Scientist: The target is a YdhG-like domain-containing protein from Corynebacterium.

Target sequence: MAARRTPEQKVADNLAMAREKMDSWPTPYPEVARQLHEAVMAVDDGLQARLWYGGVGYARSHSDPVLLFYRVDEDLMSVGVTERSNITAEGPSQLTEAAWYLHAEQAPVTDATIEHVQAIVRRAGDDVRIP

Starting nanobody, numbered sequentially along the chain: QVQLQESGGGTVQPGGSLKLSCSAAPEPGIRIVAMGWFRQAPGQEREFVAGIQLSFGFTYYADSVKGRFTISRDNAMNAVYLQMNSVKAEDTAVYYCAATDRPGSGESVDDYAYWGQGTQVTVSS

The predicted pose of the binder on its target:
Amino acid sequence: MAARRTPEQKVADNLAMAREKMDSWPTPYPEVARQLHEAVMAVDDGLQARLWYGGVGYARSHSDPVLLFYRVDEDLMSVGVTERSNITAEGPSQLTEAAWYLHAEQAPVTDATIEHVQAIVRRAGDDVRIP
Amino acid sequence: QVQLQESGGGTVQPGGSLKLSCSAAPEPGIRIVAMGWFRQAPGQEREFVAGIQLSFGFTYYADSVKGRFTISRDNAMNAVYLQMNSVKAEDTAVYYCAATDRPGSGESVDDYAYWGQGTQVTVSS
């Protein structure tokens, strides 16, 4: 049986793999992703990054569902929240706003973009328990 | 439990194409969140090929097949497909369909709880 990694080692390994994925994206998205990572962690340093279906996702632990993600497909970044986040419909519309496109032509992205991502993180931010 | 059934394996010439299919029959109360394909050549570890996250429809691929293989799903059925184009000798393997109802990266064998029995693909040289 292989040696068991500690939870801390799993978190560090997951982050390293997520950073490798970020670095694999076309310019300017490696630098954009680093900005977004720093923005997410500045709001909630308890979140843990990992690979998530070809992108990067953030969860409360290595075994909890991803709440917020971003990914690059065909030179376009998508940012979104999953159904496991606490984001719900606001106002009279029954629709939940859950996904955004980021058309970054260069890094760094604007302060307004960073603030918007941080607002999303705050709204997503309660624990999602998996039985 | 989730019952998975692969089909479509066979022999194909290098540079040719082949389409694999997988149907899923989950027991009530199980919500599949991702399905994917893995492959295993003799003497090798099972490796990730392609996957699809079902709620968002995100597709993702191993670097070795990106641009050549396409994963898709049938909206009317619990089915996923792997279209294999421009196949190479190194694509020869048993291909396994996999599914999961639990969190994970989507690219590790350990992320997938349910597996089919496999279908052989042979690229003849």

Colleague: All the structures and binding changes here are computed predictions, not experimental observations.

Scientist: Is F58E, in the binder's CDR2, an upgrade over the starting design for binding?

Colleague: No, it's a predicted downgrade. F58 rests against the target's W52, F69 and R71, and with glutamate the model cannot place the binder confidently. An acid might seem a good partner for arginine, but it probably cannot replace a ring lying against two aromatic side chains. The starting design remains the parent.

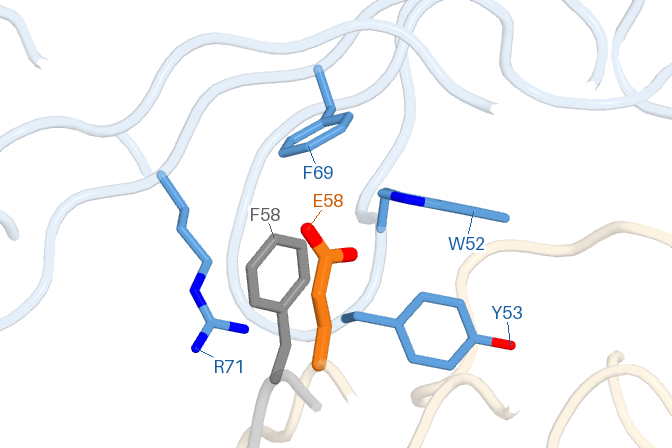
Binder substitution F58E beside target W52, Y53, F69 and R71, with the old side chain gray, the new one orange and target residues blue. Each close-up shows one of several predicted models, with close polar atoms joined by dashes; the description keeps to bonds found in a majority of the models.

Scientist: Would Q53H in CDR2, together with S105M in CDR3, strengthen the binder's grip?

Colleague: Yes, it strengthens predicted binding. Binder H53 lies against target Y53, as the glutamine did. M105 keeps serine's contact with target L51 and its backbone hydrogen bond to target Y53, while also reaching the target's N14, M17 and R50. The longer, nonpolar side chain plausibly covers more surface, but neither substitution can be credited alone. Both go into the new parent.

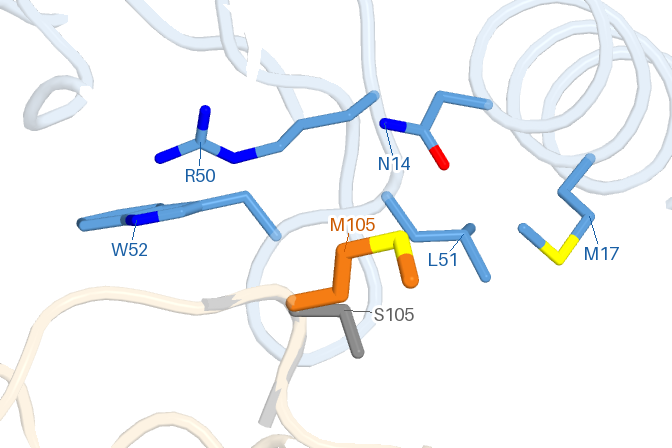
Binder substitution S105M with target N14, M17, R50, L51 and W52.

Scientist: Tell me whether the candidate with F56M and Y60L, both in CDR2, gains or loses affinity.

Colleague: It loses a great deal of predicted affinity. In the parent, F56 touches target W52 and F69, and Y60 covers target Y53 and G54. The candidate has no reliable binding position. Both replacements are hydrophobic, so the loss of flat rings may be what matters, though either could be responsible. We keep the parent.

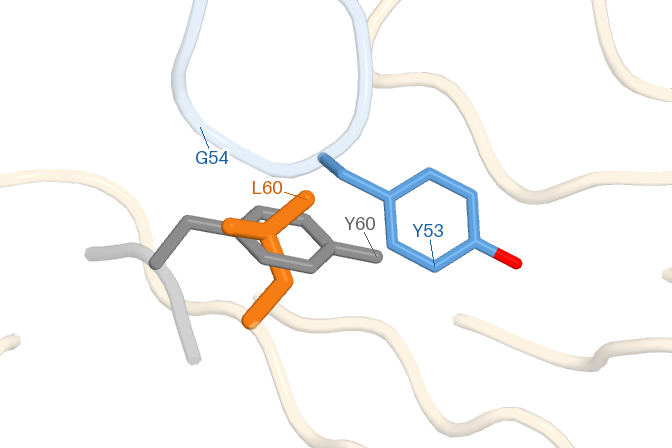
Binder substitution Y60L near target Y53 and G54.

Scientist: Is H53Y in the binder an upgrade over the parent?

Colleague: No, the prediction is a downgrade. The histidine sits against the target's Y53, and with tyrosine in its place the complex becomes uncertain. Perhaps the larger ring fits poorly there. Histidine stays.

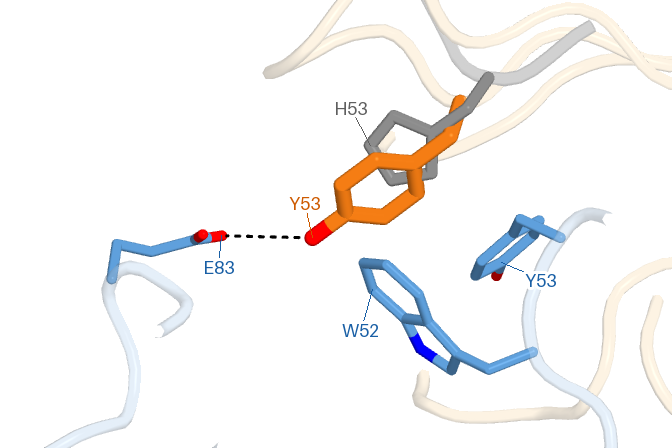
Binder substitution H53Y with target W52, Y53 and E83.

Scientist: Would I30V, in CDR1, strengthen the hold on the target?

Colleague: No, computed binding stays roughly where it was. Neither isoleucine nor valine makes lasting contact with the target, so trimming one carbon probably leaves the interface alone. The parent keeps I30.

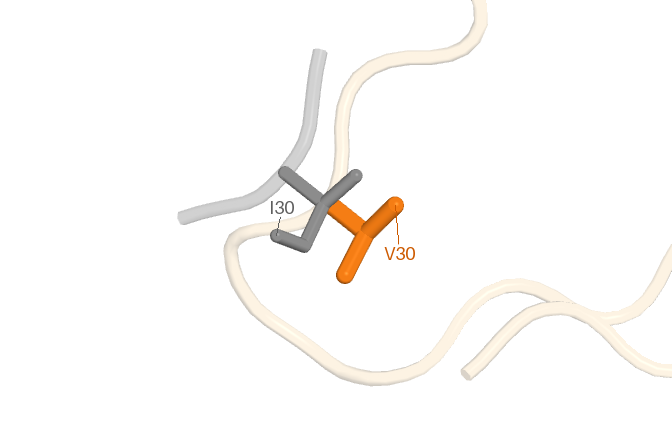
Binder substitution I30V, with no target residue close enough to draw.

Scientist: Does G104N, in CDR3, gain or lose affinity?

Colleague: It's predicted to lose heavily. G104 just grazes the target's R50, L51, W52 and Y53, and the asparagine candidate finds no convincing placement. Glycine has no side chain and allows unusual backbone angles, so asparagine may crowd the target or reshape the loop. Glycine is retained.

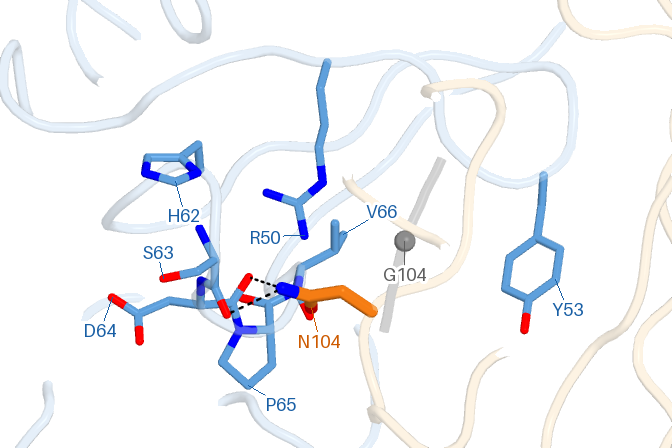
Binder substitution G104N with target R50, Y53 and the stretch from H62 to V66.

Scientist: Is pairing H53V with T100Y, in CDR3, an upgrade?

Colleague: No, it's a steep downgrade in the model. Binder H53 touches target Y53, whereas T100 has no consistent partner on the target. With both replaced, the binding arrangement is unresolved. Valine may miss the ring contact, or the bulky tyrosine may disturb CDR3, and this candidate cannot separate the two. Neither carries forward.

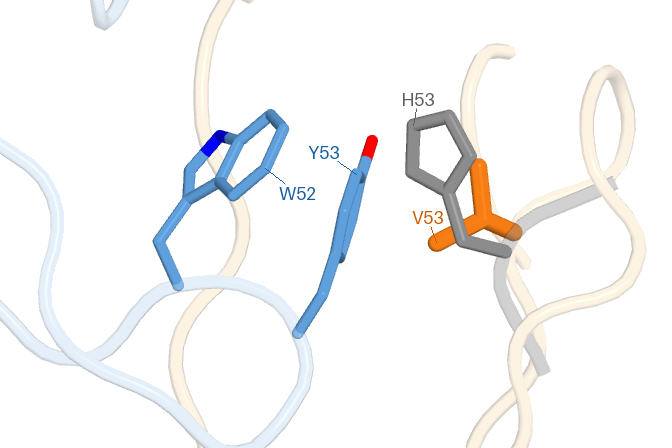
Binder substitution H53V near target W52 and Y53.

Scientist: Would H53N with F56I strengthen the grip?

Colleague: No, the expected grip is much weaker. The binder gives up one ring against target Y53 and another against target W52 and F69, and no dependable complex emerges. Asparagine mimics some of histidine's polarity and isoleucine is hydrophobic like phenylalanine, but neither offers an aromatic face. That could explain the loss, without telling us which matters more. The parent stands.

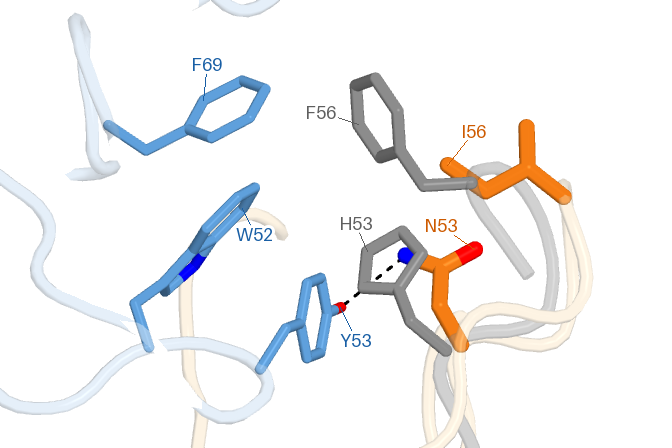
Binder substitutions H53N and F56I with target W52, Y53 and F69.

Scientist: Tell me whether H53M on its own gains or loses affinity.

Colleague: It loses predicted affinity by a wide margin. Once methionine replaces the histidine next to target Y53, the model is unsure where the binder sits. Taken with the tyrosine result, this suggests that a compact, polar ring suits the spot better than a larger ring or a flexible chain. H53 remains.

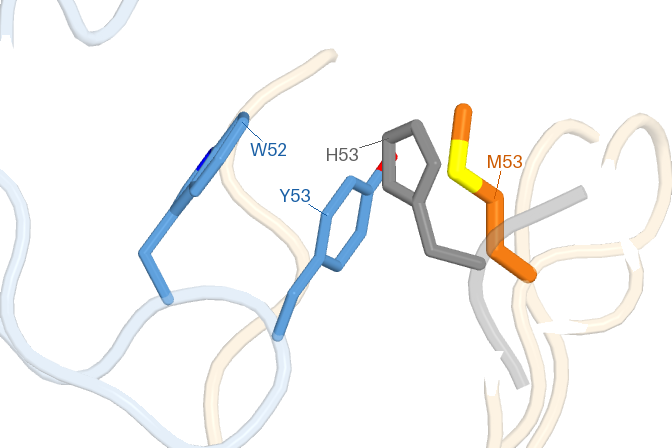
Binder substitution H53M beside target W52 and Y53.

Scientist: Is F56Y an upgrade over the parent?

Colleague: Yes, it's a predicted upgrade. The phenylalanine touches target W52 and F69. Tyrosine keeps the W52 contact, gives up F69 and forms a hydrogen bond to E83 in a target loop. Elsewhere, the backbone of binder G104 gains a hydrogen bond to target Y53. The position seems to suit a ring whose hydroxyl can reach the nearby acid. This candidate becomes the parent.

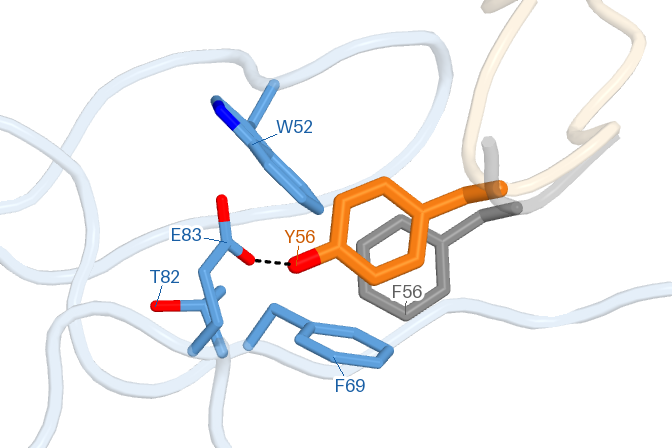
Binder substitution F56Y with target W52, F69, T82 and E83.

Scientist: Would P103D, in CDR3, strengthen binding?

Colleague: Yes, it strengthens modelled binding greatly. The parent's proline only brushes target Y53. Aspartate forms a salt bridge with target R50 and a hydrogen bond to target W52, both on a strand. Its carboxylate complements arginine's positive charge and can accept a hydrogen bond from tryptophan, which likely explains the gain. D103 joins the parent.

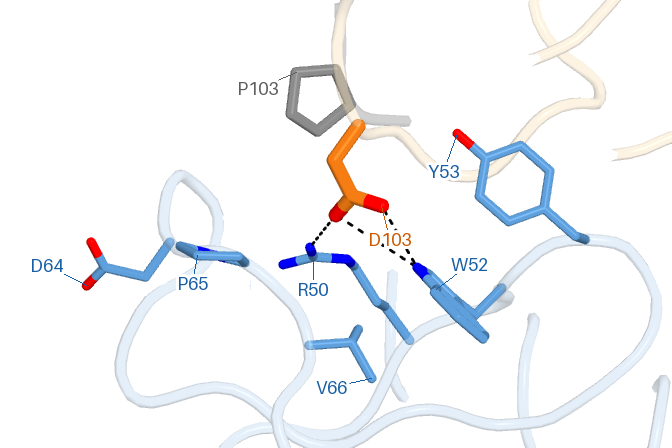
Binder substitution P103D with target R50, W52, Y53, D64, P65 and V66.

Scientist: Does the L54I candidate, in CDR2, gain or lose affinity?

Colleague: Neither; predicted affinity is about the same. Although binder position 54 lies near interface residues, neither leucine nor isoleucine engages the target steadily. Moving the branch point appears to matter little, and L54 stays.

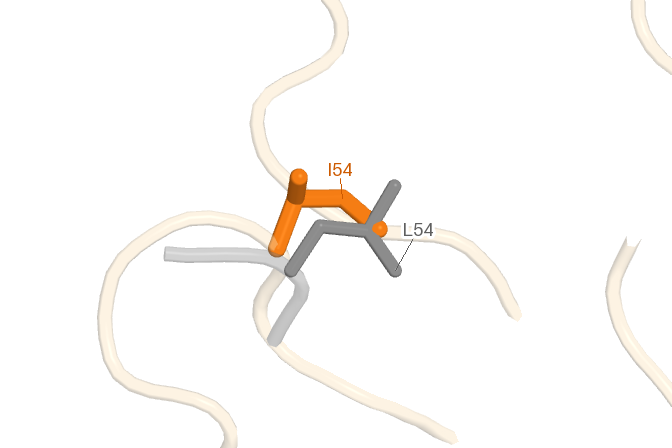
Binder substitution L54I, with no target residue near enough to show.

Scientist: Is F58Y an upgrade?

Colleague: No, it's a large predicted downgrade. In this parent, F58 nestles against the target's W52, Y53, F69 and R71. Tyrosine retains only R71, and the backbone hydrogen bond from binder T59 to that arginine disappears too. The hydroxyl that finds a partner at binder position 56 may have no room here, shifting the binder. We keep F58.

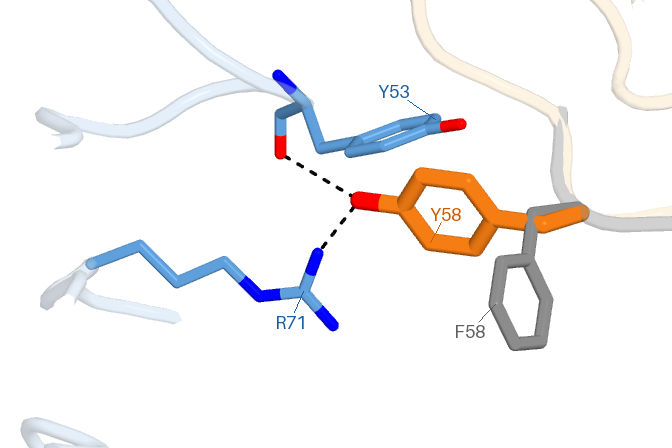
Binder substitution F58Y with target Y53 and R71, the old binder laid onto the new pose.

Scientist: Would F58I strengthen the grip?

Colleague: No, it's expected to weaken the grip sharply. Isoleucine replaces the ring lying among target W52, Y53, F69 and R71, and the binder can no longer be placed with confidence. Since glutamate and tyrosine also fare poorly, the site appears to need something both flat and nonpolar, with nothing added at its tip. The parent is unchanged.

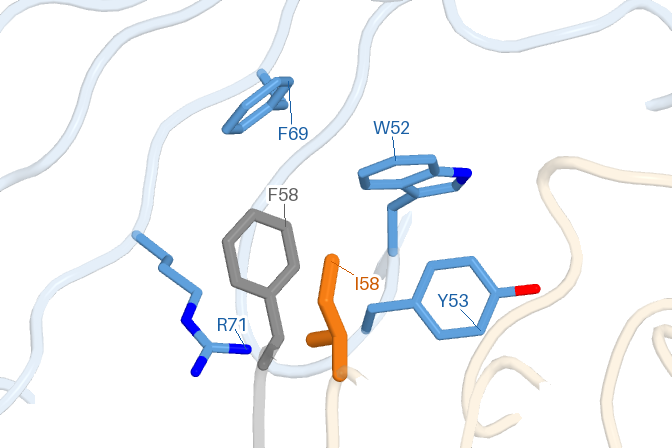
Binder substitution F58I among target W52, Y53, F69 and R71.

Scientist: Tell me whether Y60I with M105F gains or loses affinity.

Colleague: It loses substantially in the prediction. Y60 lies on target Y53 and G54, while M105 touches target M17, R50 and L51 and makes a backbone hydrogen bond with target Y53. The candidate's position is too uncertain to assign contacts. Isoleucine may cover the target loop poorly, or rigid phenylalanine may not fit where methionine bends. Neither is tested alone, and neither is kept.

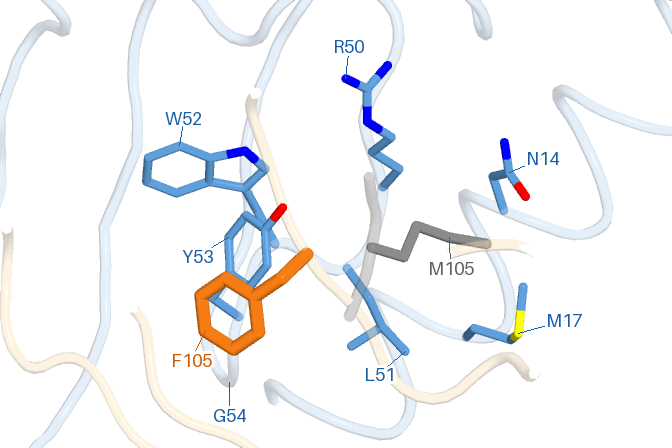
Binder substitution M105F with target N14, M17 and R50 through G54, the variant laid onto the parent's pose.

Scientist: Which design is best overall?

Colleague: The one carrying Q53H, F56Y, P103D and S105M. It's predicted to bind far better than the starting nanobody, with moderate confidence in the interface.

Its sequence is: QVQLQESGGGTVQPGGSLKLSCSAAPEPGIRIVAMGWFRQAPGQEREFVAGIHLSYGFTYYADSVKGRFTISRDNAMNAVYLQMNSVKAEDTAVYYCAATDRDGMGESVDDYAYWGQGTQVTVSS

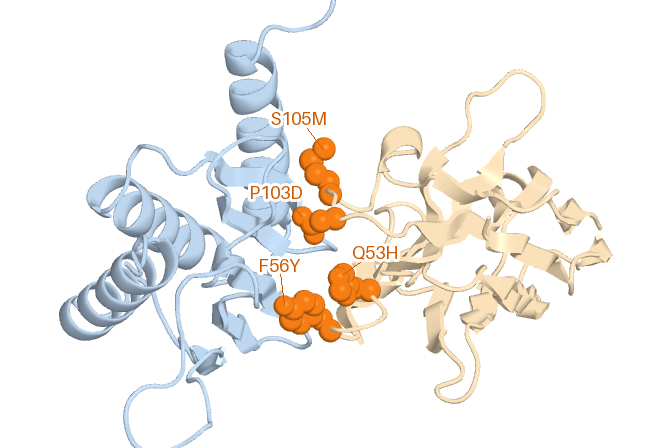
The whole final complex, with the target pale blue, the binder pale orange and side chains that differ from the start as orange spheres.

Scientist: What does this target want from a binder?

Colleague: The predictions favor a binder built around the target's stretch from R50 to G54. CDR2 supplies rings: histidine at 53 against target Y53, tyrosine at 56 reaching target W52 and E83, and phenylalanine at 58 among target W52, Y53, F69 and R71. Binder Y60 and CDR1's A34 also touch target Y53, and the backbone of binder T59 bonds to target R71.

In CDR3, they favor aspartate at 103 for target R50 and W52, glycine at 104, and methionine at 105 against target M17, R50 and L51. The backbones of 104 and 105 both hydrogen-bond to target Y53, while binder E107 forms a salt bridge with target K21. The case for M105 and Y60 is less direct, because they only change alongside other positions.

The predictions argue against a larger ring or flexible chain at binder position 53, a charge, hydroxyl or branched chain at 58, and asparagine at 104. Conservative swaps at 30 and 54 offer little, so they favor preserving the CDR2 rings and placing polar groups where the target has a partner ready.